The target is Ribosome assembly protein 3 from Rhizoctonia solani: MSTTRGRSKPSAPEEDPWYRDIDARIEQYIREDEEEQEKIRTNPQAAKKALVRLKQELNKYGNEQRFNYDDFATHTKDGKVRSEAEQDRFLVFCDQRLDYFQDELGDISTHNDSDLEGLGELIRMGIDNYRGKVTAATNRTSR

The starting design is a 77-residue minibinder: MTAEEIDRLIRIGRGASLQFAKFLANPGLSAEELKEVLAEVVYDERDDVDREEAALIAEFAYRAFVKREARAEGLIQ

In silico complex, binder last:
């Protein structure tokens, strides 16, 4: 063993600095996220940016789940067939992700601005459209 | 793994970290089972992550959830 090479880690085997760094970064991210949410509550321009981002995320999500394809629930994105249990689980999580979009939308003030209200309505309609497809697929797989 | 890669995985998991509360309100799944399910969901939802990244996103989302709960209860800040 060579102690002359400047090793200075007297830590226990499971004390990995990598893991401590990750926790600090998560804490910093949470604080930054809280600050952004406060800006959204108090600043119409921040609210607009948040609504634009949410719409983009919703559209990306719908495209990635292939909600416009009749086989989105029965086949994975790789084309493999889902079992009934896998389909049920997938559809439950689709509902939960749409609940996330609905909750995020509800947390963004439109500041009585008619353009922001219109954008919020478009997002709500998109969520409802995707929800309808998930519900229809759920009813088919429950048989 | 670089700081930028870590930060990316944390950001991707924001929605997942907020959803953990709904899962833990319904008893019956362990934290490890929830992380496995979440990793599958993340992988299925995105074209830009592989399975190893999805597993890390789920782990980081769980840690973020725990920290958000502790902050809400005033245990850390």
């Amino acid at each position: 063993m060579s102690t002359t090479r400047g090793r200075s880690k007297p830590s226990a085997p499971e004390e990995d600095p990598w893991y401590r760094d990750i926790d600090a970064r998560i804490e910093q991210y949470i604080r930054e996220d809280e600050e952004e949410q406060e800006k959204i509550r108090t600043n119409p321009q921040a609210a607009k940016k948040a609504l634009v981002r949410l719409k983009q995320e919703l559209n990306k999500y719908g495209n990635e789940q292939r909600f416009n394809y009749d086989d989105f629930a029965t086949h994975t994105k790789d084309g493999k067939v889902r079992s009934e249990a896998e389909q049920d689980r997938f559809l439950v999580f689709c509902d939960q992700r749409l609940d996330y979009f609905q909750d995020e939308l509800g947390d963004i003030s439109t500041h009585n601005d008619s353009d922001l209200e219109g954008l919020g309505e478009l997002i709500r309609m998109g969520i409802d459209n995707y929800r309808g497809k998930v519900t229809a697929a759920t009813n088919r797989t429950s048989r | 793994m670089t700081a930028e890669e870590i930060d990316r995985l944390i950001r991707i998991g924001r929605g997942a970290s907020l959803q953990f509360a709904k899962f833990l309100a319904n008893p019956g799944l362990s934290a490890e089972e929830l992380k496995e399910v979440l990793a599958e969901v993340v992988y299925d939802e995105r074209d830009d992550v592989d399975r190893e990244e999805a597993a890390l996103i789920a782990e980081f989302a769980y840690r973020a959830f725990v920290k958000r709960e502790a902050r809400a209860e005033g245990l850390i800040q």

All structures and binding effects described here are predicted by computation; none has been measured.

## Design 1

What happens when the starting binder takes Gln19Glu and Ala25Glu in helix 1 and Glu45Val in helix 2?

The modelled interface deteriorates. Gln19 hydrogen-bonded to the backbone of target Gln96 and lay against Tyr100; glutamate only rests on target Arg97. Valine gives up Glu45's packing on target Tyr61 and salt bridge to Arg97, while position 25 stays out of contact. The starting design remains the running best.

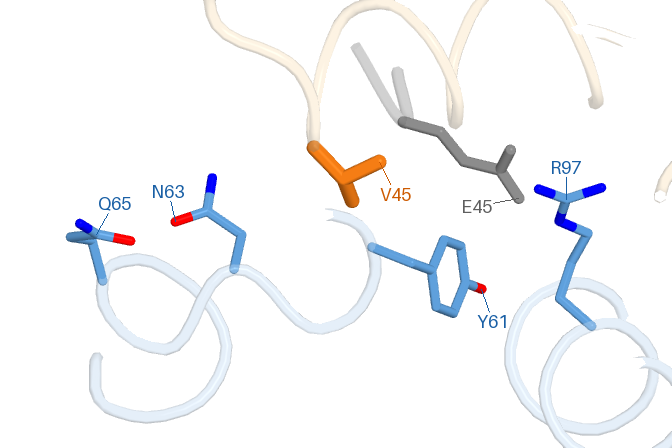
Glu45Val beside target Tyr61, Gln65 and Arg97, with the old side chain gray, the new one orange and target residues blue. Throughout, dashed lines are the polar contacts of just the one model drawn; the description keeps to bonds found in a majority of the models.

## Design 2

How does the binder fare with Ala3Ile and Phe23Leu in helix 1, plus Ala64Glu in helix 3?

The modelled interface holds steady, so the swaps are dropped. Leucine keeps Phe23's contact with target Phe93 but loses Gln96. Glu64 settles against target Ile26 and Ile30, which alanine only grazed, and position 3 remains marginal. Gains and losses may cancel.

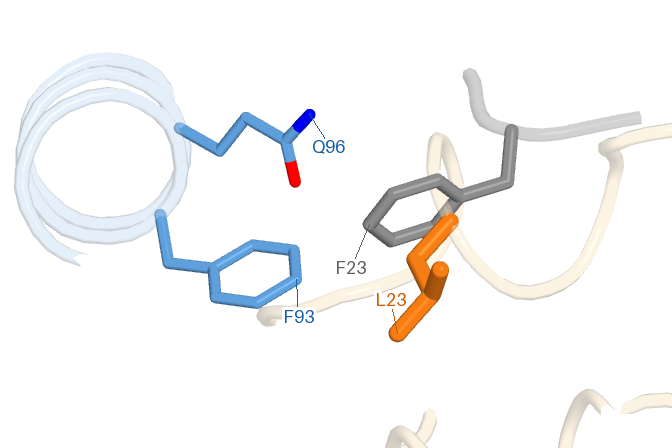
Phe23Leu with target Phe93 and Gln96.

## Design 3

What follows from Lys22Ala in helix 1 and Glu40Arg in helix 2?

The modelled interface deteriorates sharply, and neither is kept. Lys22 formed salt bridges with target Asp99 and Asp103, beyond alanine's reach. Glu40 paired with target Arg89, whereas arginine brings a like charge and finds no stable partner. Losing these charge pairs probably explains the fall.

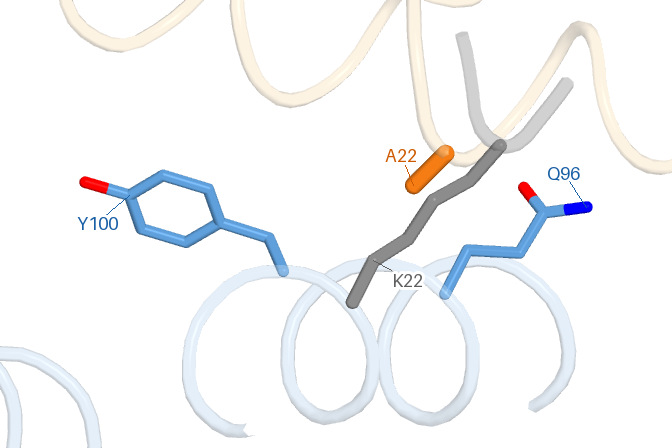
Lys22Ala near target Gln96 and Tyr100, with the old binder laid onto the new pose.

## Design 4

Do Gln19Met and, in helix 3, Arg71His make a difference?

The modelled interface is essentially unchanged, and the running best stands. Methionine trades Gln19's hydrogen bond for packing on target Gln96 and still touches Tyr100. Histidine loses Arg71's salt bridge to target Glu34, but removes a positive charge near Arg31 and hydrogen-bonds to Glu27.

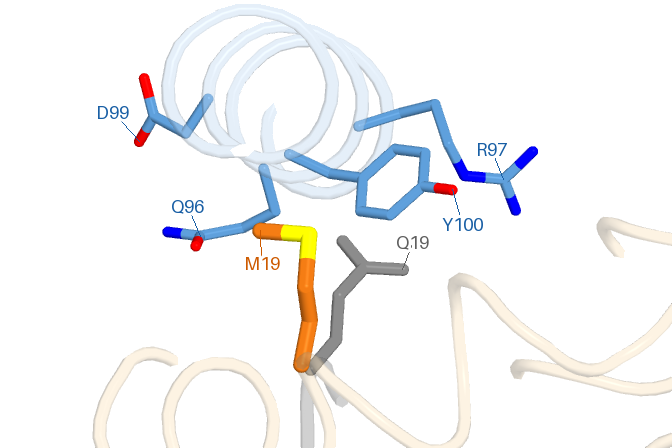
Gln19Met among target Gln96, Arg97, Asp99 and Tyr100.

## Design 5

What do Gly15Leu and Gln19Leu, a turn apart in helix 1, do?

They make the modelled interface deteriorate severely and are discarded. No reliable binding arrangement emerges, so new contacts cannot be read. Gly15 lay just within reach of target Arg97 and Tyr100, where leucine may not fit, though Gln19Leu could also be responsible.

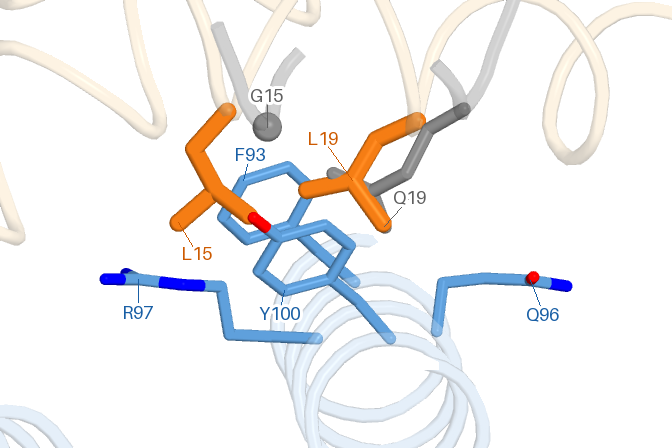
Gly15Leu and Gln19Leu with target Phe93, Gln96, Arg97 and Tyr100.

## Design 6

Where does combining Gln19Glu, Lys22Met and helix 3's Lys67Leu lead?

The modelled interface deteriorates, leaving the running best in place. Glu19 gains a salt bridge to target Arg97 but loses the Gln96 hydrogen bond. Met22 leans on target Gln96 instead of pairing with aspartates. Lys67 lay along target Asp23, Ile26 and Glu27, pairing with the last; leucine retains only Ile26. The new charge pair apparently cannot cover these losses.

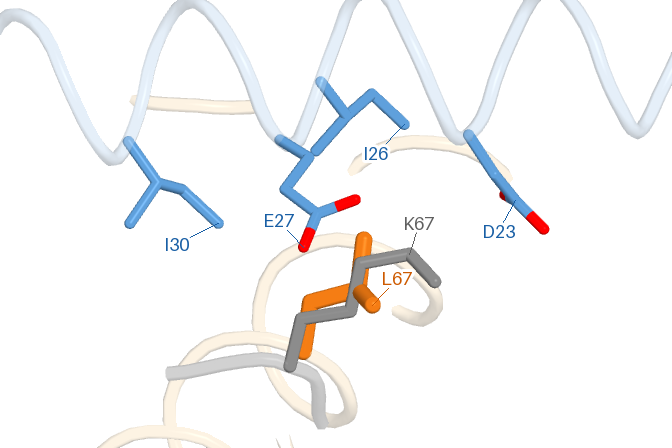
Lys67Leu facing target Asp23, Ile26, Glu27 and Ile30.

## Design 7

What is the effect of Arg14Lys in helix 1 together with Lys67Tyr?

Here the modelled interface deteriorates, and the pair is set aside. Lys14 preserves arginine's salt bridges to target Asp33 and Glu104, but loses packing on Asp33 and the hydrogen bond to Tyr100. Tyr67 exchanges its salt bridge to target Glu27 for packing on Ile30 and a hydrogen bond to Arg31. Neither swap can be singled out.

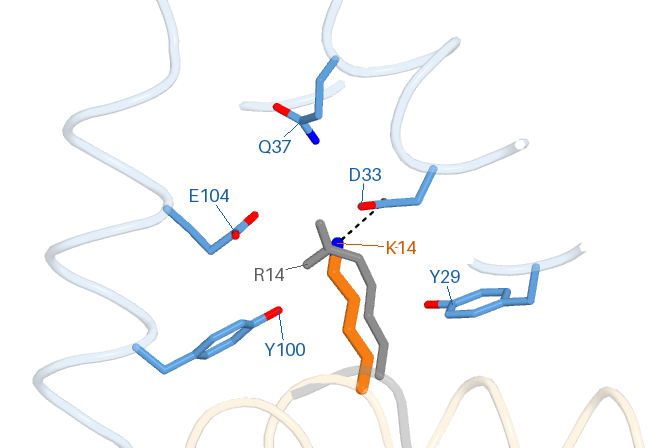
Arg14Lys with target Tyr29, Asp33, Tyr100 and Glu104.

## Design 8

And if Lys67Tyr comes with Lys22Gln and Glu45Ala?

The modelled interface stays about level, so nothing is adopted. Tyr67 repeats its contacts from design 7. Gln22 rests on target Gln96, and Ala45 makes a backbone hydrogen bond to Gln65. The original salt bridges at these positions vanish, suggesting that other contacts can replace them.

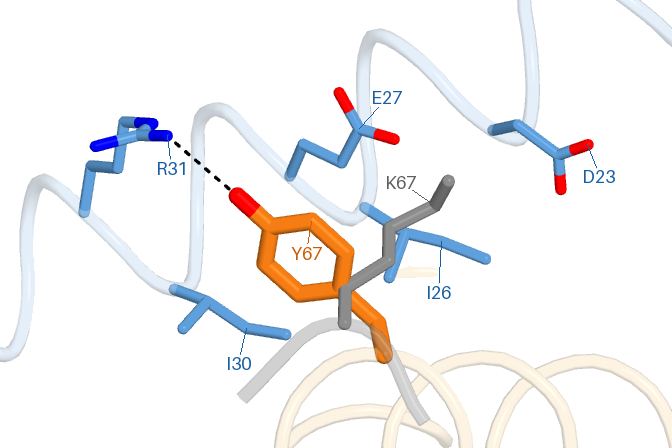
Lys67Tyr beside target Asp23, Ile26, Glu27, Ile30 and Arg31.

## Design 9

How does shortening side chains with Glu45Ser and, in helix 3, Arg63Ala turn out?

Little changes in the modelled interface, and the running best stays. Serine leaves target Tyr61 and Arg97, merely brushing Glu64 and Gln65. Alanine loses Arg63's salt bridge to target Asp23 and packing on Tyr19. New contacts, binder Leu34 on target Phe93 and binder Phe60 on target Ile26, may compensate.

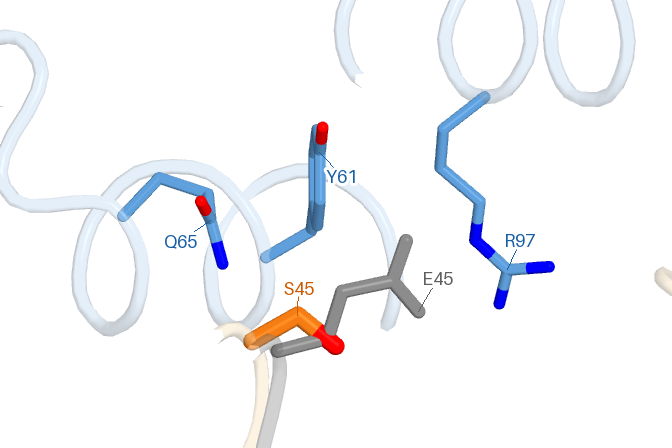
Glu45Ser near target Tyr61, Gln65 and Arg97.

## Design 10

What comes of pairing Glu45Ala with Ala64Phe?

The modelled interface deteriorates drastically, with no dependable docking, and the pair is rejected. Since Glu45Ala was tolerated in design 8, suspicion falls on Phe64. Alanine there skimmed target Ile26 and Ile30, and the space may admit flexible glutamate, as in design 2, but not a rigid ring.

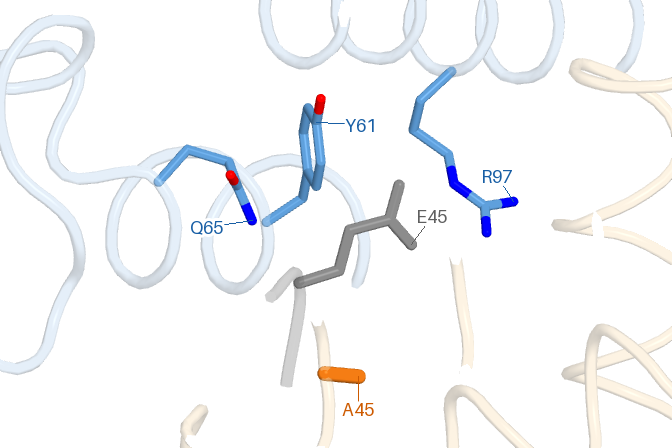
Glu45Ala with target Tyr61, Gln65 and Arg97, the variant laid onto the earlier design's pose.

## Design 11

What does Arg14Tyr do on its own?

It improves the modelled interface and gives a new running best. Tyrosine surrenders arginine's salt bridges to target Asp33 and Glu104 and its hydrogen bond to Tyr100. It keeps the packing on target Tyr29 and Asp33, adds Ile30, and hydrogen-bonds to Asp33. A ring with a polar tip seems to suit this partly greasy, partly acidic helix face better than a positive charge.

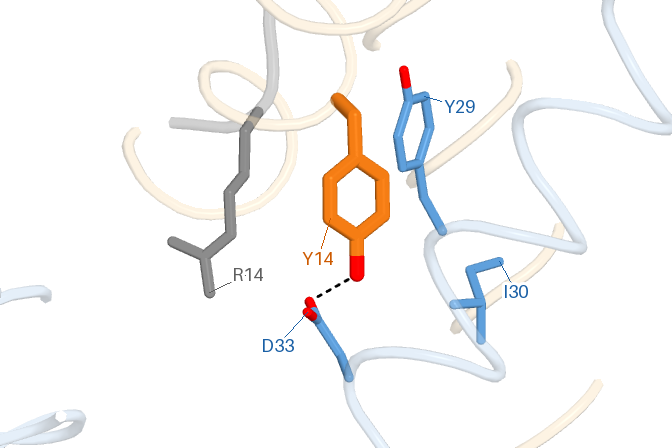
Arg14Tyr against target Tyr29, Ile30 and Asp33, with the old binder laid onto the new pose.

## Design 12

With Tyr14 in place, what do Arg11Gln and Phe23His in helix 1 bring?

The modelled interface improves, and both join the running best. Gln11 lies on target Tyr29 as arginine did. His23 keeps a ring against target Phe93 and adds a backbone hydrogen bond with Gln96. Binder Ala3 and Ile6 also reach target Trp18 and Tyr19, respectively. The credit cannot be divided between the swaps.

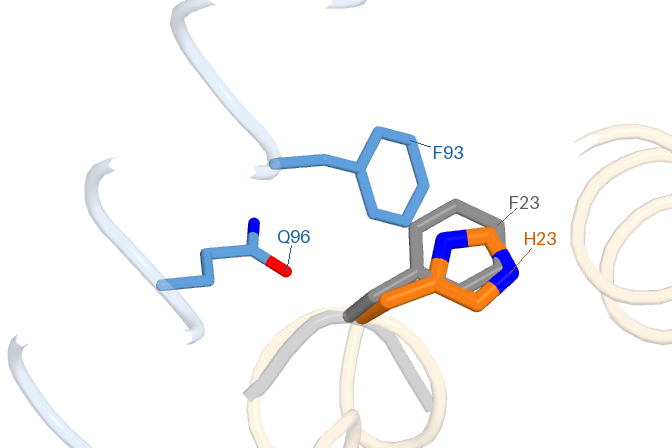
Phe23His beside target Phe93 and Gln96.

## Design 13

How do Asp47Asn, in the loop after helix 2, and Phe60Gln, in helix 3, affect the running best?

The modelled interface deteriorates, so neither carries forward. Neutral asparagine cannot maintain Asp47's salt bridge to target Lys77. Phe60 rested on target Ile22, which polar glutamine hardly reaches. Either loss could matter.

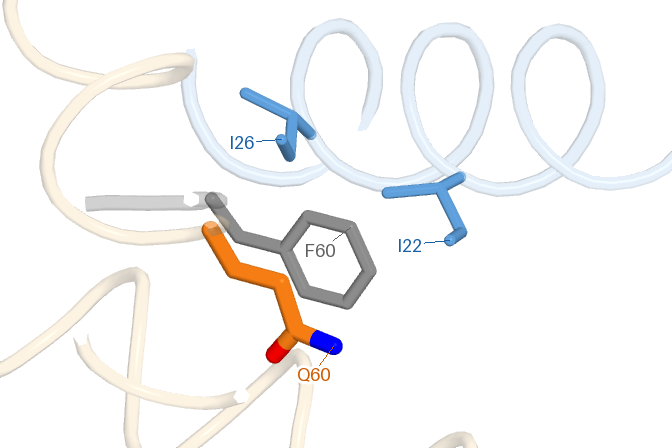
Phe60Gln near target Ile22 and Ile26.

## Design 14

What about Ala3Pro, at the start of helix 1?

The modelled interface is much the same, and alanine stays. Proline, generally tolerated in a helix's first turn, loses Ala3's contact with target Trp18, which therefore appears to contribute little.

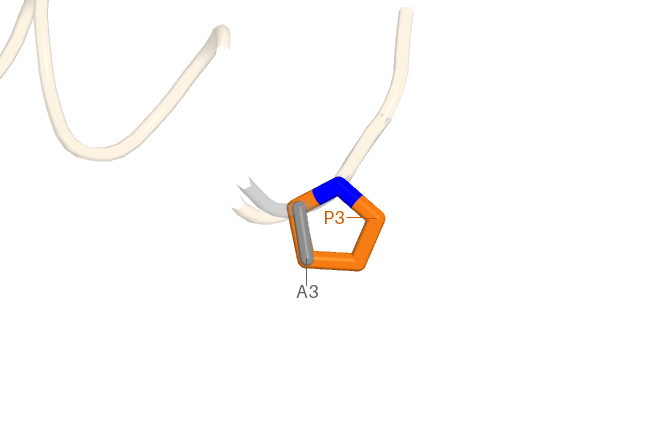
Ala3Pro, with the old binder laid onto the new pose and no target residue close enough to draw.

## Design 15

Does reversing a charge in helix 3 with Glu69Arg matter?

The modelled interface neither improves nor deteriorates appreciably, and the swap is left out. Neither side chain makes lasting contact with the target, which probably explains the indifference.

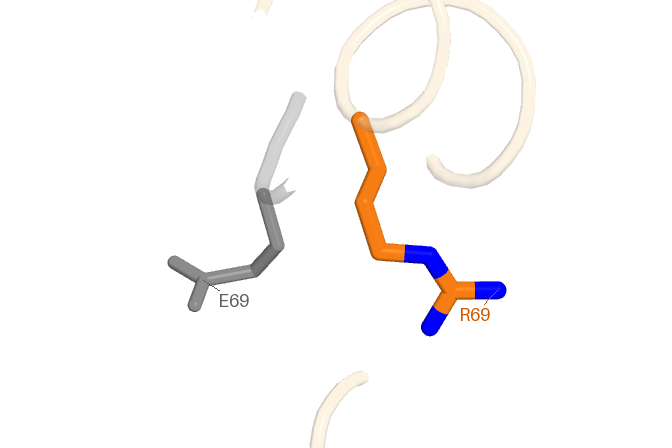
Glu69Arg, with no target residue near enough to show.

## Design 16

What results from the neighbouring helix 1 swaps Gln19Asp and Phe20Met?

The modelled interface deteriorates steeply, and both are abandoned. Position 19 still touches target Arg97 and Tyr100, and position 20 still touches Phe93 and Arg97, so the contacts do not explain the drop. Aspartate's poor helix propensity or the missing ring might contribute.

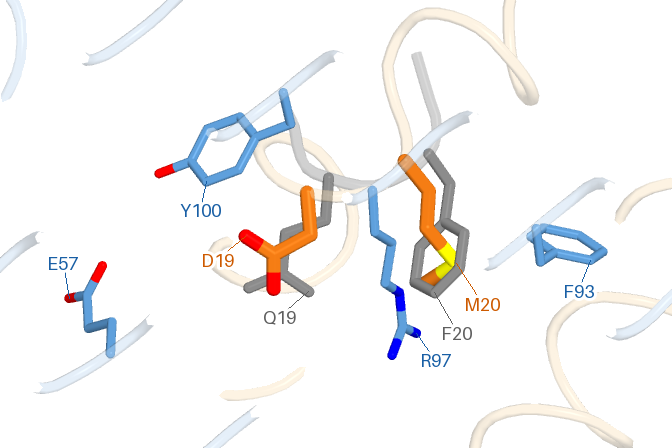
Gln19Asp and Phe20Met with target Glu57, Phe93, Arg97 and Tyr100.

## Design 17

How does the binder respond to Phe20Tyr, along with Ala31Pro and Glu45Gln in helix 2?

The modelled interface improves, and all three are kept. Tyr20 preserves the ring's packing on target Phe93 and Arg97 and adds a hydrogen bond to Arg97. Gln45 trades its salt bridge to that arginine for packing on target Gln65 and Phe90 and a backbone hydrogen bond to Gln65. Position 31 remains out of contact, while binder Asp44 gains a salt bridge to target Arg82. No swap's share is isolated.

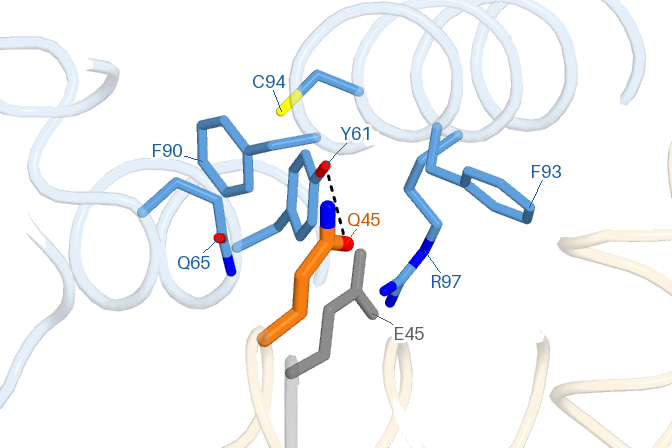
Glu45Gln among target Tyr61, Gln65, Phe90, Phe93, Cys94 and Arg97.

## What the target wants

Design 17 is the best overall, with a modelled interface greatly improved over the start. It carries Arg11Gln, Arg14Tyr, Phe20Tyr, Phe23His, Ala31Pro and Glu45Gln.

Its sequence is: MTAEEIDRLIQIGYGASLQYAKHLANPGLSPEELKEVLAEVVYDQRDDVDREEAALIAEFAYRAFVKREARAEGLIQ

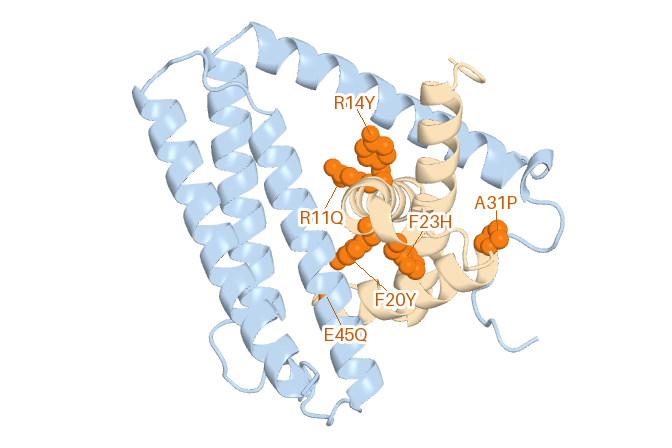
The final complex, with the target pale blue, the binder pale orange and side chains changed from the start as orange spheres.

The predictions favor rings that combine packing with hydrogen bonding. Binder Tyr14, against target Tyr29, Ile30 and Asp33, is the only gain shown by a lone swap. Around target Phe93, Gln96 and Arg97, they favor binder Tyr20 and His23, with neutral Gln19 and Gln45 nearby. Hydrophobic binder Ile10 and Phe60 cover target Ile22, while binder Val37 and Val41 meet target Phe93.

They also favor keeping binder Glu40 and Asp47 acidic, opposite target Arg89 and Lys77. Binder Lys22 and Lys67 suit the target's acidic patches, although replacements were tolerated in one combination.

Bulk at binder positions 15 and 64, an acid at 19, a positive charge at 40, and loss of the ring at 20 or 60 are best avoided. Each appeared only alongside other swaps, so these cautions remain inferences from the predictions.